The target is prefoldin subunit beta from Archaea.

Target sequence: MVTEDIRQRLQMVVAELQSSAQQVASVSGQIKELEATLEHLSTQEEDRAVYRQSGPLLLEVSDRGKLSEDIEKTITTLKEHEQRLVVQEETLRTQYDQMVKQFEGS

Starting nanobody, numbered sequentially along the chain: QVQLQESGGGLVQAGGSLRLSCTVSGRTSNTLVMGWFRQAAGKGREFVAAMSLLDGTTYHTDSVKGRFTISKDSAKNTMYLQMNSLKPEDTAVYYCAHSKRLLWPYDLSKYDNWGQGTQVTVSS

The predicted pose of the binder on its target:
Amino acid sequence: MVTEDIRQRLQMVVAELQSSAQQVASVSGQIKELEATLEHLSTQEEDRAVYRQSGPLLLEVSDRGKLSEDIEKTITTLKEHEQRLVVQEETLRTQYDQMVKQFEGS
Amino acid sequence: QVQLQESGGGLVQAGGSLRLSCTVSGRTSNTLVMGWFRQAAGKGREFVAAMSLLDGTTYHTDSVKGRFTISKDSAKNTMYLQMNSLKPEDTAVYYCAHSKRLLWPYDLSKYDNWGQGTQVTVSS
Repeated sequence: MVTEDIRQRLQMVVAELQSSAQQVASVSGQIKELEATLEHLSTQEEDRAVYRQSGPLLLEVSDRGKLSEDIEKTITTLKEHEQRLVVQEETLRTQYDQMVKQFEGS
Repeated sequence: QVQLQESGGGLVQAGGSLRLSCTVSGRTSNTLVMGWFRQAAGKGREFVAAMSLLDGTTYHTDSVKGRFTISKDSAKNTMYLQMNSLKPEDTAVYYCAHSKRLLWPYDLSKYDNWGQGTQVTVSS
């Protein structure tokens, strides 16, 4: 027998799962974009100027090693965040499965 | 839909201090960076300071380093910009903004939503 309370809780968990999936996709996309940028930077000839966009301006990067280091740190931070999001999603899936079993067993 | 509201602007004499506040509401779960920008009359909007919400790393443009401090009060969902040793060239409309992206906190084109701005005027 389904109660309105159990129905509402299931709907909330489904919404949280959808939100979690969107966040994982966003972070994963940023990681992929940065990994591609880092590879492009690493294949650029050492004597070629590298520019970054700052609003309407293109600014020459004076320290390409610093830029590469900053990108690597950003990727690391994002991967740690992605890991946390994946764990949260797994927790939500476990909660959903348990609620469904409780619903079916009642 | 993140919503941002600045406050704390005003008129102050050179050498003085102000603290700006940015109150954040709406869906903030995917925000990775909060930032402050400013726009002086007749100029483009420029980067002032930013903070990563993932690890607390702060960024400041060179002209404000040592004078401005960015911080956050998670309990109040409010970001602050403490501005000390103010100079007439700090006169501008100050904007807070948020980003879903961690890279390039200096680049205004990477920010997703902006506040309405608060005027800071530093008299000589």

Binding was never measured; every structure and outcome here is a computed prediction.

## Candidate 1: D55G

Scored against the target, D55G showed a large predicted loss in affinity relative to the parent, the best design so far (here, the starting nanobody). D55, in the binder's CDR2 loop, had only grazed target T77, yet the glycine variant could not be placed reliably. So light a contact does not explain the loss, though glycine may have loosened the loop.

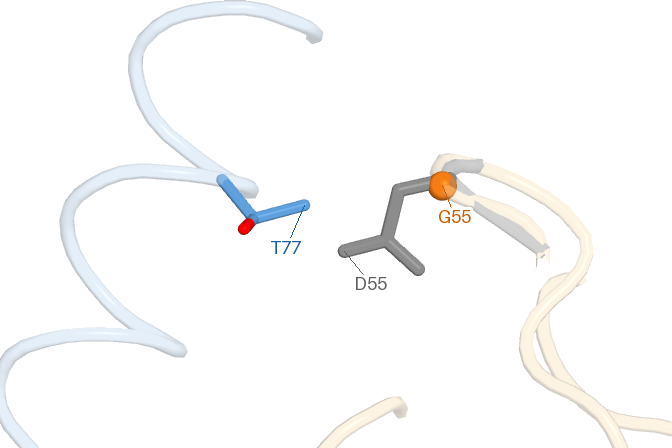
D55G overlaid on the parent's pose near target T77, with the old side chain gray, the new one orange and target residues blue. Throughout, dashed lines are the polar contacts of just the one model drawn; the text counts only contacts that most of the models share.

## Candidate 2: K100R, R101W, L102T, W104F

Here K100R, R101W, L102T and W104F were examined together, and predicted binding was greatly diminished. In the parent's CDR3, the K100 and L102 backbones hydrogen-bonded to target Q30, and R101 lay against it. L102 also rested on target T74, T77 and L78, and W104 on target L67 and I71. No dependable pose emerged, and no single swap can be blamed.

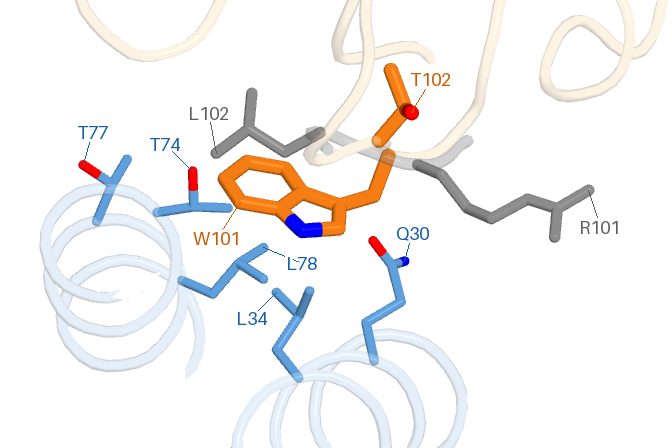
L102T and R101W on the parent's pose, with target Q30, L34, T74, T77 and L78.

## Candidate 3: L32I

For L32I, the computed call was much weaker binding than the parent's. L32, in CDR1, had brushed target Q30, L78 and H81; the variant's placement was uncertain. Isoleucine matches leucine in size but branches nearer the backbone, so shape may have mattered.

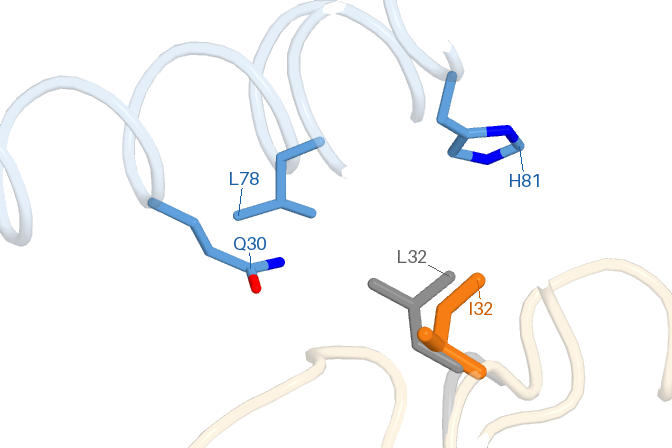
L32I on the parent's pose, with target Q30, L78 and H81.

## Candidate 4: L102A

Applied to the parent, L102A strongly disfavored modelled binding. Leucine had covered a helical patch formed by target T74, T77 and L78, and with alanine no convincing complex formed. Alanine retains the backbone that bonded to target Q30, so the missing nonpolar bulk is the likelier cause.

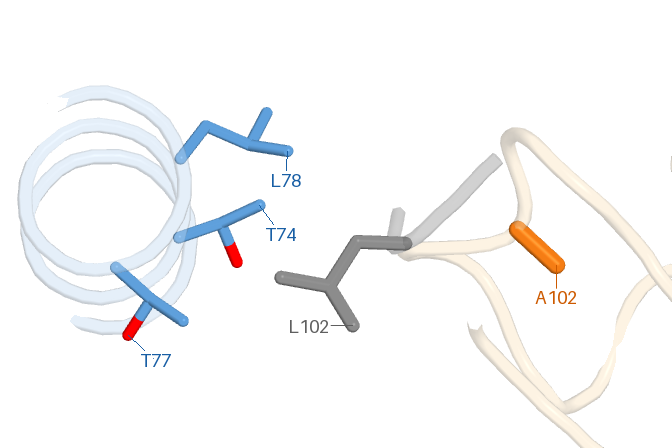
L102A on the parent's pose, with target T74, T77 and L78.

## Candidate 5: N30I, L103G

The variant with N30I and L103G was predicted to bind far worse. Binder N30 had leaned on target Q23, and binder L103 on target L34; the new contacts could not be trusted. One swap removed a polar amide and the other a whole side chain, and their effects cannot be separated.

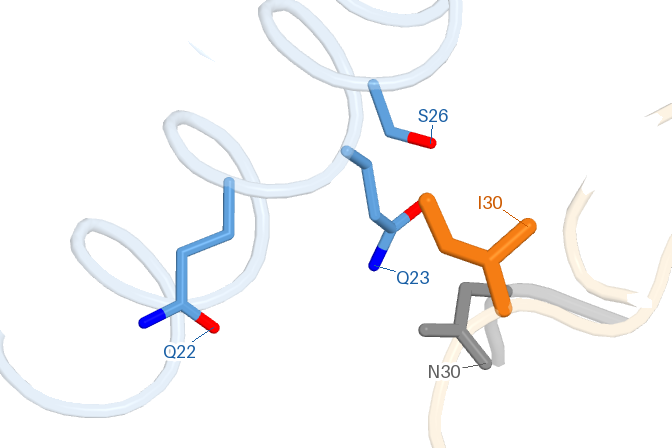
N30I with target Q22, Q23 and S26.

## Candidate 6: L54S, W104V, Y106N, D107S

The binder carrying L54S, W104V, Y106N and D107S lost much of its predicted affinity. In the parent, L54 sat against target T77 and H81, W104 met target L67 and I71, Y106 skimmed target R52 and S54, and D107 hydrogen-bonded to the backbone of target G55. All four side chains shrank, plausibly removing too much contact surface, and no clear binding arrangement remained.

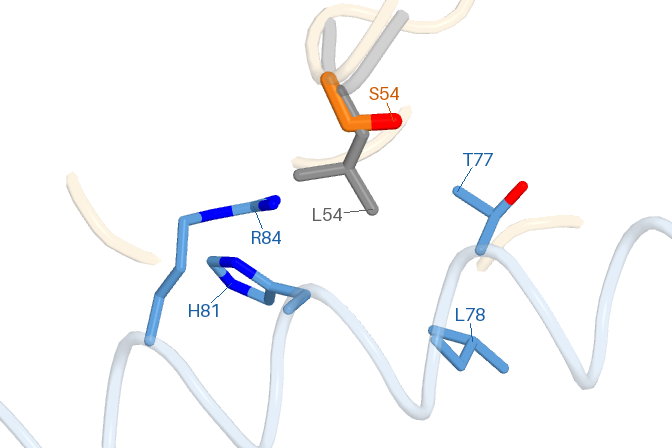
L54S on the parent's pose, with target T77, L78, H81 and R84.

## Candidate 7: L32W

Scored against the target, L32W gave a loss in predicted affinity. Leucine's glancing contacts with target Q30, L78 and H81 gave way to an unreliable pose. Bulky tryptophan cost less than isoleucine had, so crowding alone does not explain this position.

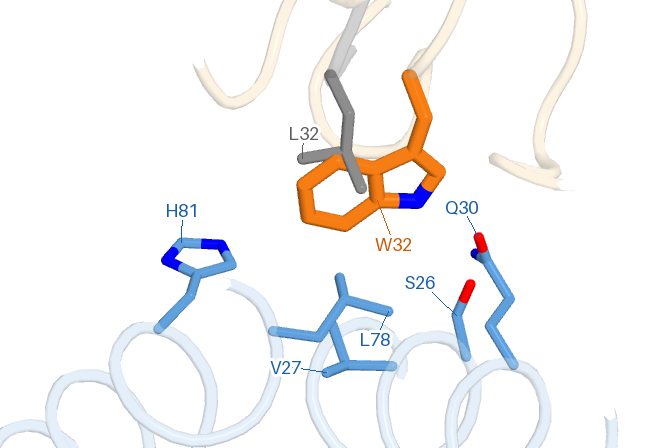
L32W with target S26, V27, Q30, L78 and H81.

## Candidate 8: L54R, L103A, Y106F, D107Y

Here L54R, L103A, Y106F and D107Y were examined, and computed binding fell sharply. The swaps put a charge where leucine had met target T77 and H81, shortened the side chain on target L34, removed a hydroxyl near target R52, and replaced the aspartate bonded to target G55. With no credible pose, any of them could have contributed.

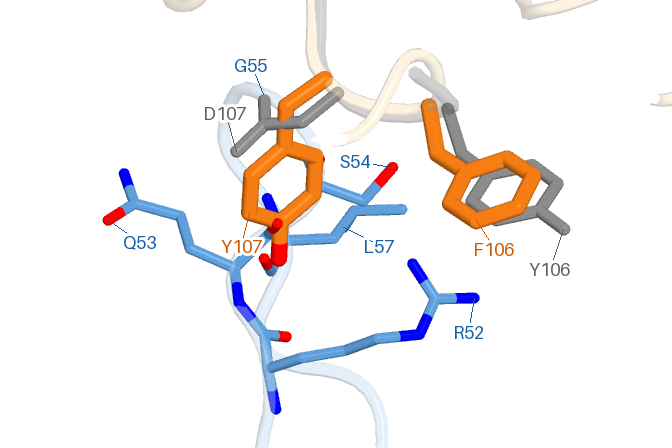
D107Y and Y106F on the parent's pose, with target R52, Q53, S54, G55 and L57.

## Candidate 9: R101P

For R101P, the prediction was greatly weakened binding. Arginine had lain against target Q30, and the variant found no definite position. Proline restricts the backbone, so it may have disturbed the flanking hydrogen bonds from binder K100 and L102 to that glutamine.

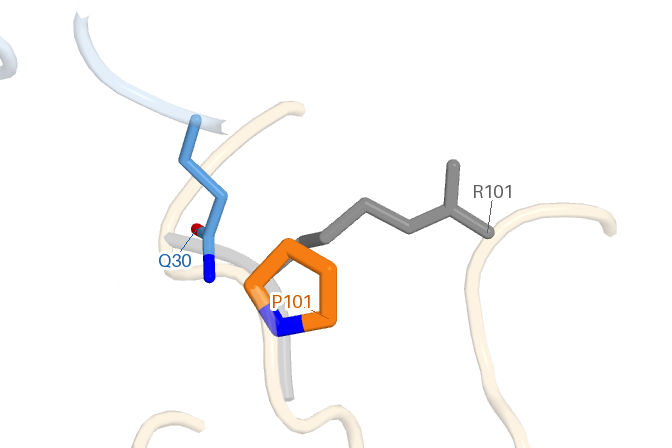
R101P on the parent's pose, with target Q30.

## Candidate 10: L54N

Applied to the parent, L54N heavily disfavored predicted binding. Leucine's fit against target T77 and H81 was replaced by an uncertain pose. Asparagine is similar in size but polar, suggesting that the threonine methyl and histidine ring prefer a nonpolar partner.

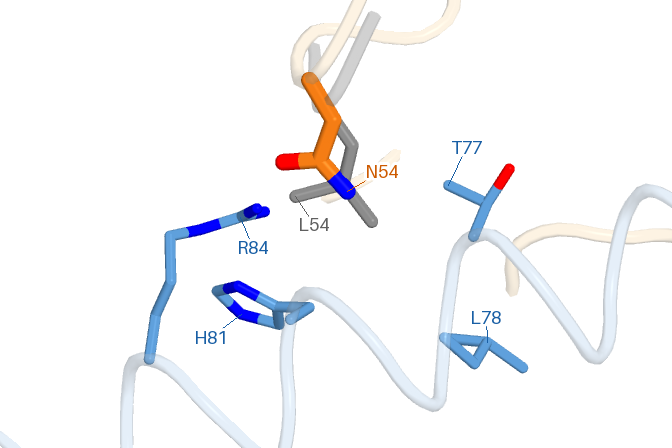
L54N on the parent's pose, with target T77, L78, H81 and R84.

## Candidate 11: S29V, S109Y

The variant with S29V and S109Y was predicted to bind better, and it became the parent. Binder S29 had grazed target Q23, and valine added only light touches on S19 and Q22. Binder S109 had lacked a stable contact, whereas tyrosine lay across target S54, G55 and P56, where glycine leaves backbone accessible to a flat ring.

Binder W104 also gained contact with target R52, while D107 formed a salt bridge with that arginine and a hydrogen bond to target S54. In exchange, R101 lost its packing and L102 its hydrogen bond at target Q30, and L103 left target L34. Tyrosine looks the likelier contributor, but neither swap was tested alone.

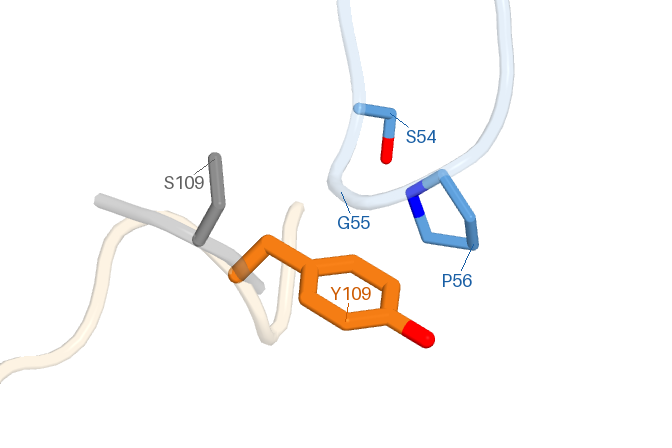
S109Y with target S54, G55 and P56.

## Candidate 12: L54Y, K110G

The binder with L54Y and K110G lost a great deal of computed affinity. L54 had rested on target T77 and H81, and K110 had hydrogen-bonded to the backbone of target Q53. The variant could not be positioned with confidence; the larger ring, the missing lysine or both may have been responsible.

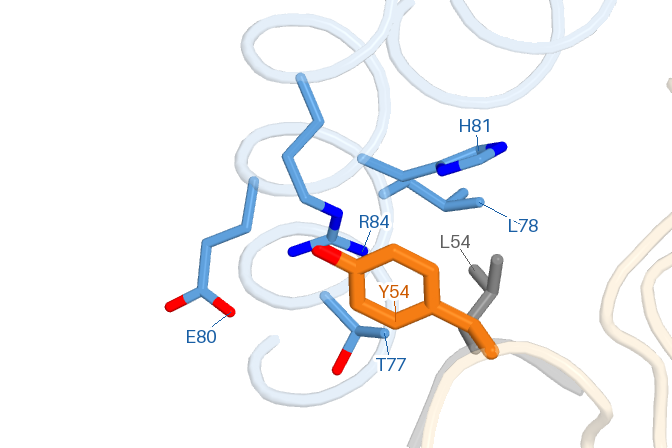
L54Y on the parent's pose, with target T77, L78, E80, H81 and R84.

## Candidate 13: Y106D

Scored against the target, Y106D gave a predicted gain in affinity and was carried forward. Tyrosine had only brushed target R52, and aspartate made no lasting contact, so the contacts do not explain the gain. Longer-range attraction to the positive arginine is one possibility.

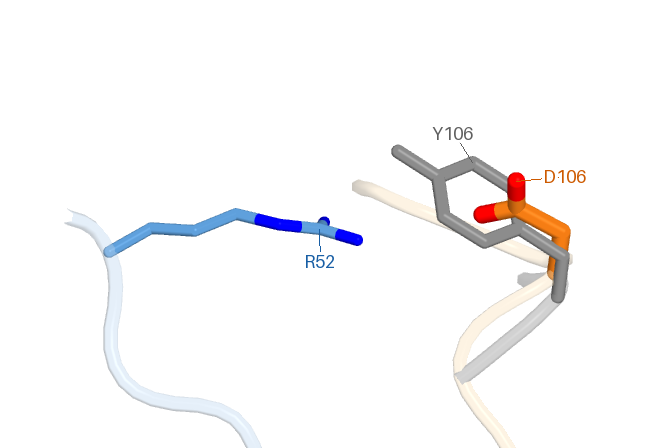
Y106D with target R52.

## Candidate 14: N30Q, L54D, R101H, Y109N

Here N30Q, L54D, R101H and Y109N were examined, and predicted binding was much diminished. Binder residue 30 went from light touches to hydrogen bonds with target S26 and the Q23 backbone, and binder L32 settled against target H81. D54 kept target T77 and formed a salt bridge with R84, but gave up H81 and sat near the like-charged E80.

Binder R101, which in this parent lay on target Q30 and paired with E33, became a histidine that scarcely reached Q30. N109 hydrogen-bonded to target S54 and kept G55 but lost P56. The new polar bonds apparently could not offset lost packing and charge repulsion.

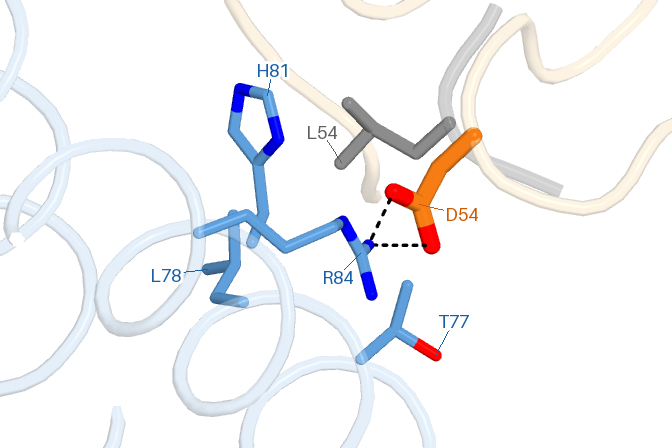
L54D with target T77, L78, H81 and R84.

## Candidate 15: L103I, Y109H

For L103I with Y109H, the computed call was far weaker binding. In this parent L103 lay against target D70 and T74, and Y109 covered target S54, G55 and P56. Altered branching or a smaller ring could have spoiled those fits, but there was no trustworthy pose to show which.

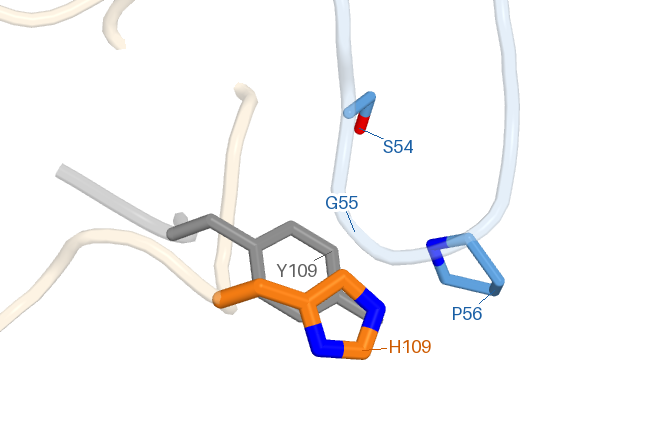
Y109H with target S54, G55 and P56.

## Candidate 16: T57A, K100P, R101Y, L108E

Applied together, T57A, K100P, R101Y and L108E favored predicted binding, and all four passed into the parent. P100 kept the backbone hydrogen bond to target Q30 and may have stiffened CDR3. Y101 stayed against Q30, giving up arginine's salt bridge with target E33. Binder positions 57 and 108 had no persistent contact before or after.

Elsewhere, binder R27 gained a salt bridge with target E16, D107 settled against target S54, and L103 lost target T74. The gain belongs to the set as a whole.

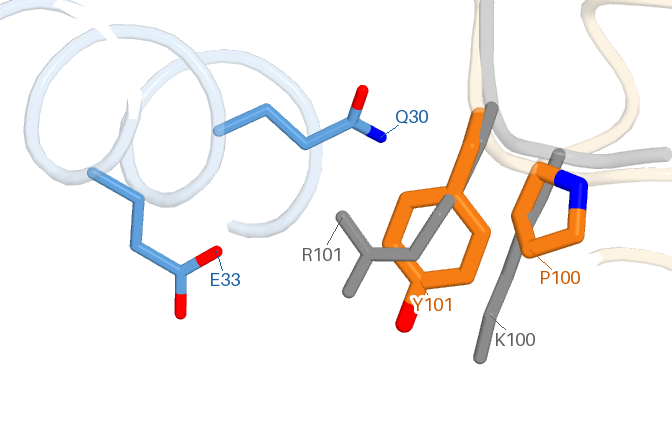
R101Y and K100P with target Q30 and E33.

## Candidate 17: Y101L, L102G, D106T, Y109Q

The variant with Y101L, L102G, D106T and Y109Q was expected to bind far worse. The swaps removed the rings on target Q30 and S54 to P56, the leucine on target T74, T77 and L78, and a charge near target R52. No reliable complex was found. Given the L102A result, glycine at 102 probably contributed.

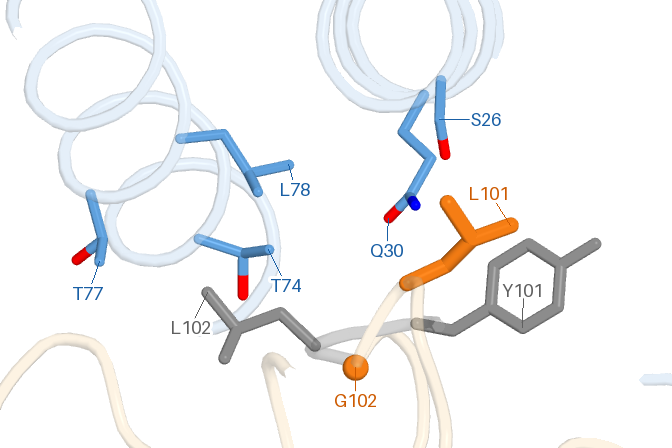
Y101L and L102G on the parent's pose, with target S26, Q30, T74, T77 and L78.

## Candidate 18: Y109E

The Y109E variant lost predicted affinity. Where tyrosine had spanned target S54, G55 and P56, glutamate only grazed G55. Binder D107 also lost its hold on target S54, and L103 left target D70, although L102 regained its backbone bond to target Q30. This lone swap suggests that the ring both supplied contact and steadied its neighbors.

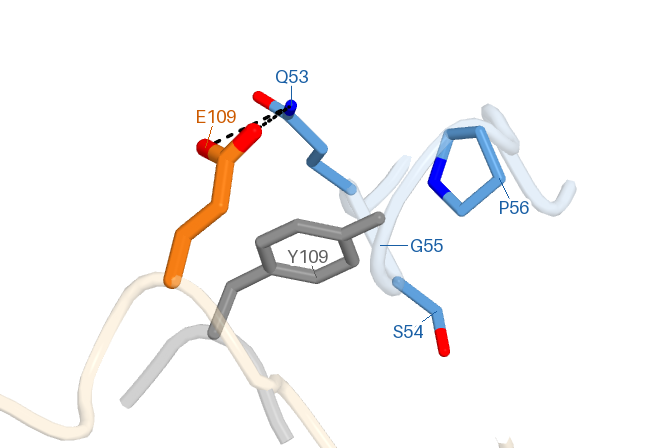
Y109E with target Q53, S54, G55 and P56.

## What this target wants

The best design was candidate 16, predicted to bind far better than the start, with an interface modelled at moderate confidence. It carried S29V, T57A, K100P, R101Y, Y106D, L108E and S109Y.

Final sequence: QVQLQESGGGLVQAGGSLRLSCTVSGRTVNTLVMGWFRQAAGKGREFVAAMSLLDGATYHTDSVKGRFTISKDSAKNTMYLQMNSLKPEDTAVYYCAHSPYLLWPDDEYKYDNWGQGTQVTVSS

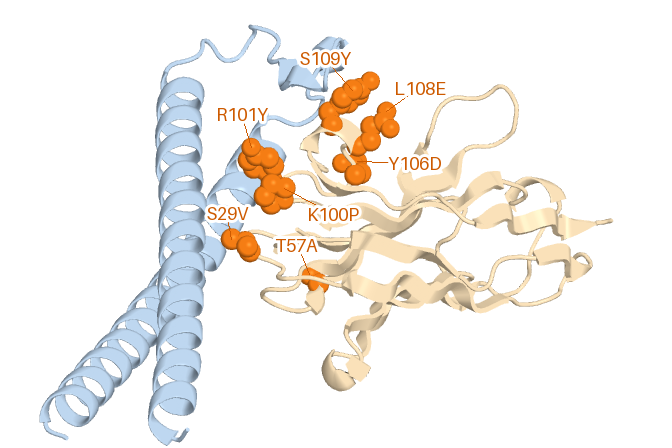
The final complex, with the target pale blue, the binder pale orange and side chains that differ from the start as orange spheres.

The predictions favor leucines at binder positions 54 and 102, against the target helix from T74 to H81, and tyrosine at 109, across target S54 to P56. The favored design also held target Q30 with a backbone hydrogen bond from 100 and a large side chain at 101. Supporting contacts, never tested singly, joined binder W104 to target R52 and L67, D107 to target S54, L103 to target D70, V29 to target Q22 and R27 to target E16.

The predictions disfavor a polar replacement at binder position 54, a smaller side chain at 102, glutamate at 109, glycine at 55, and isoleucine or tryptophan at 32. Proline was accommodated at 100 but costly at 101. Overall, they favor keeping nonpolar and aromatic packing over trading it for extra polar bonds.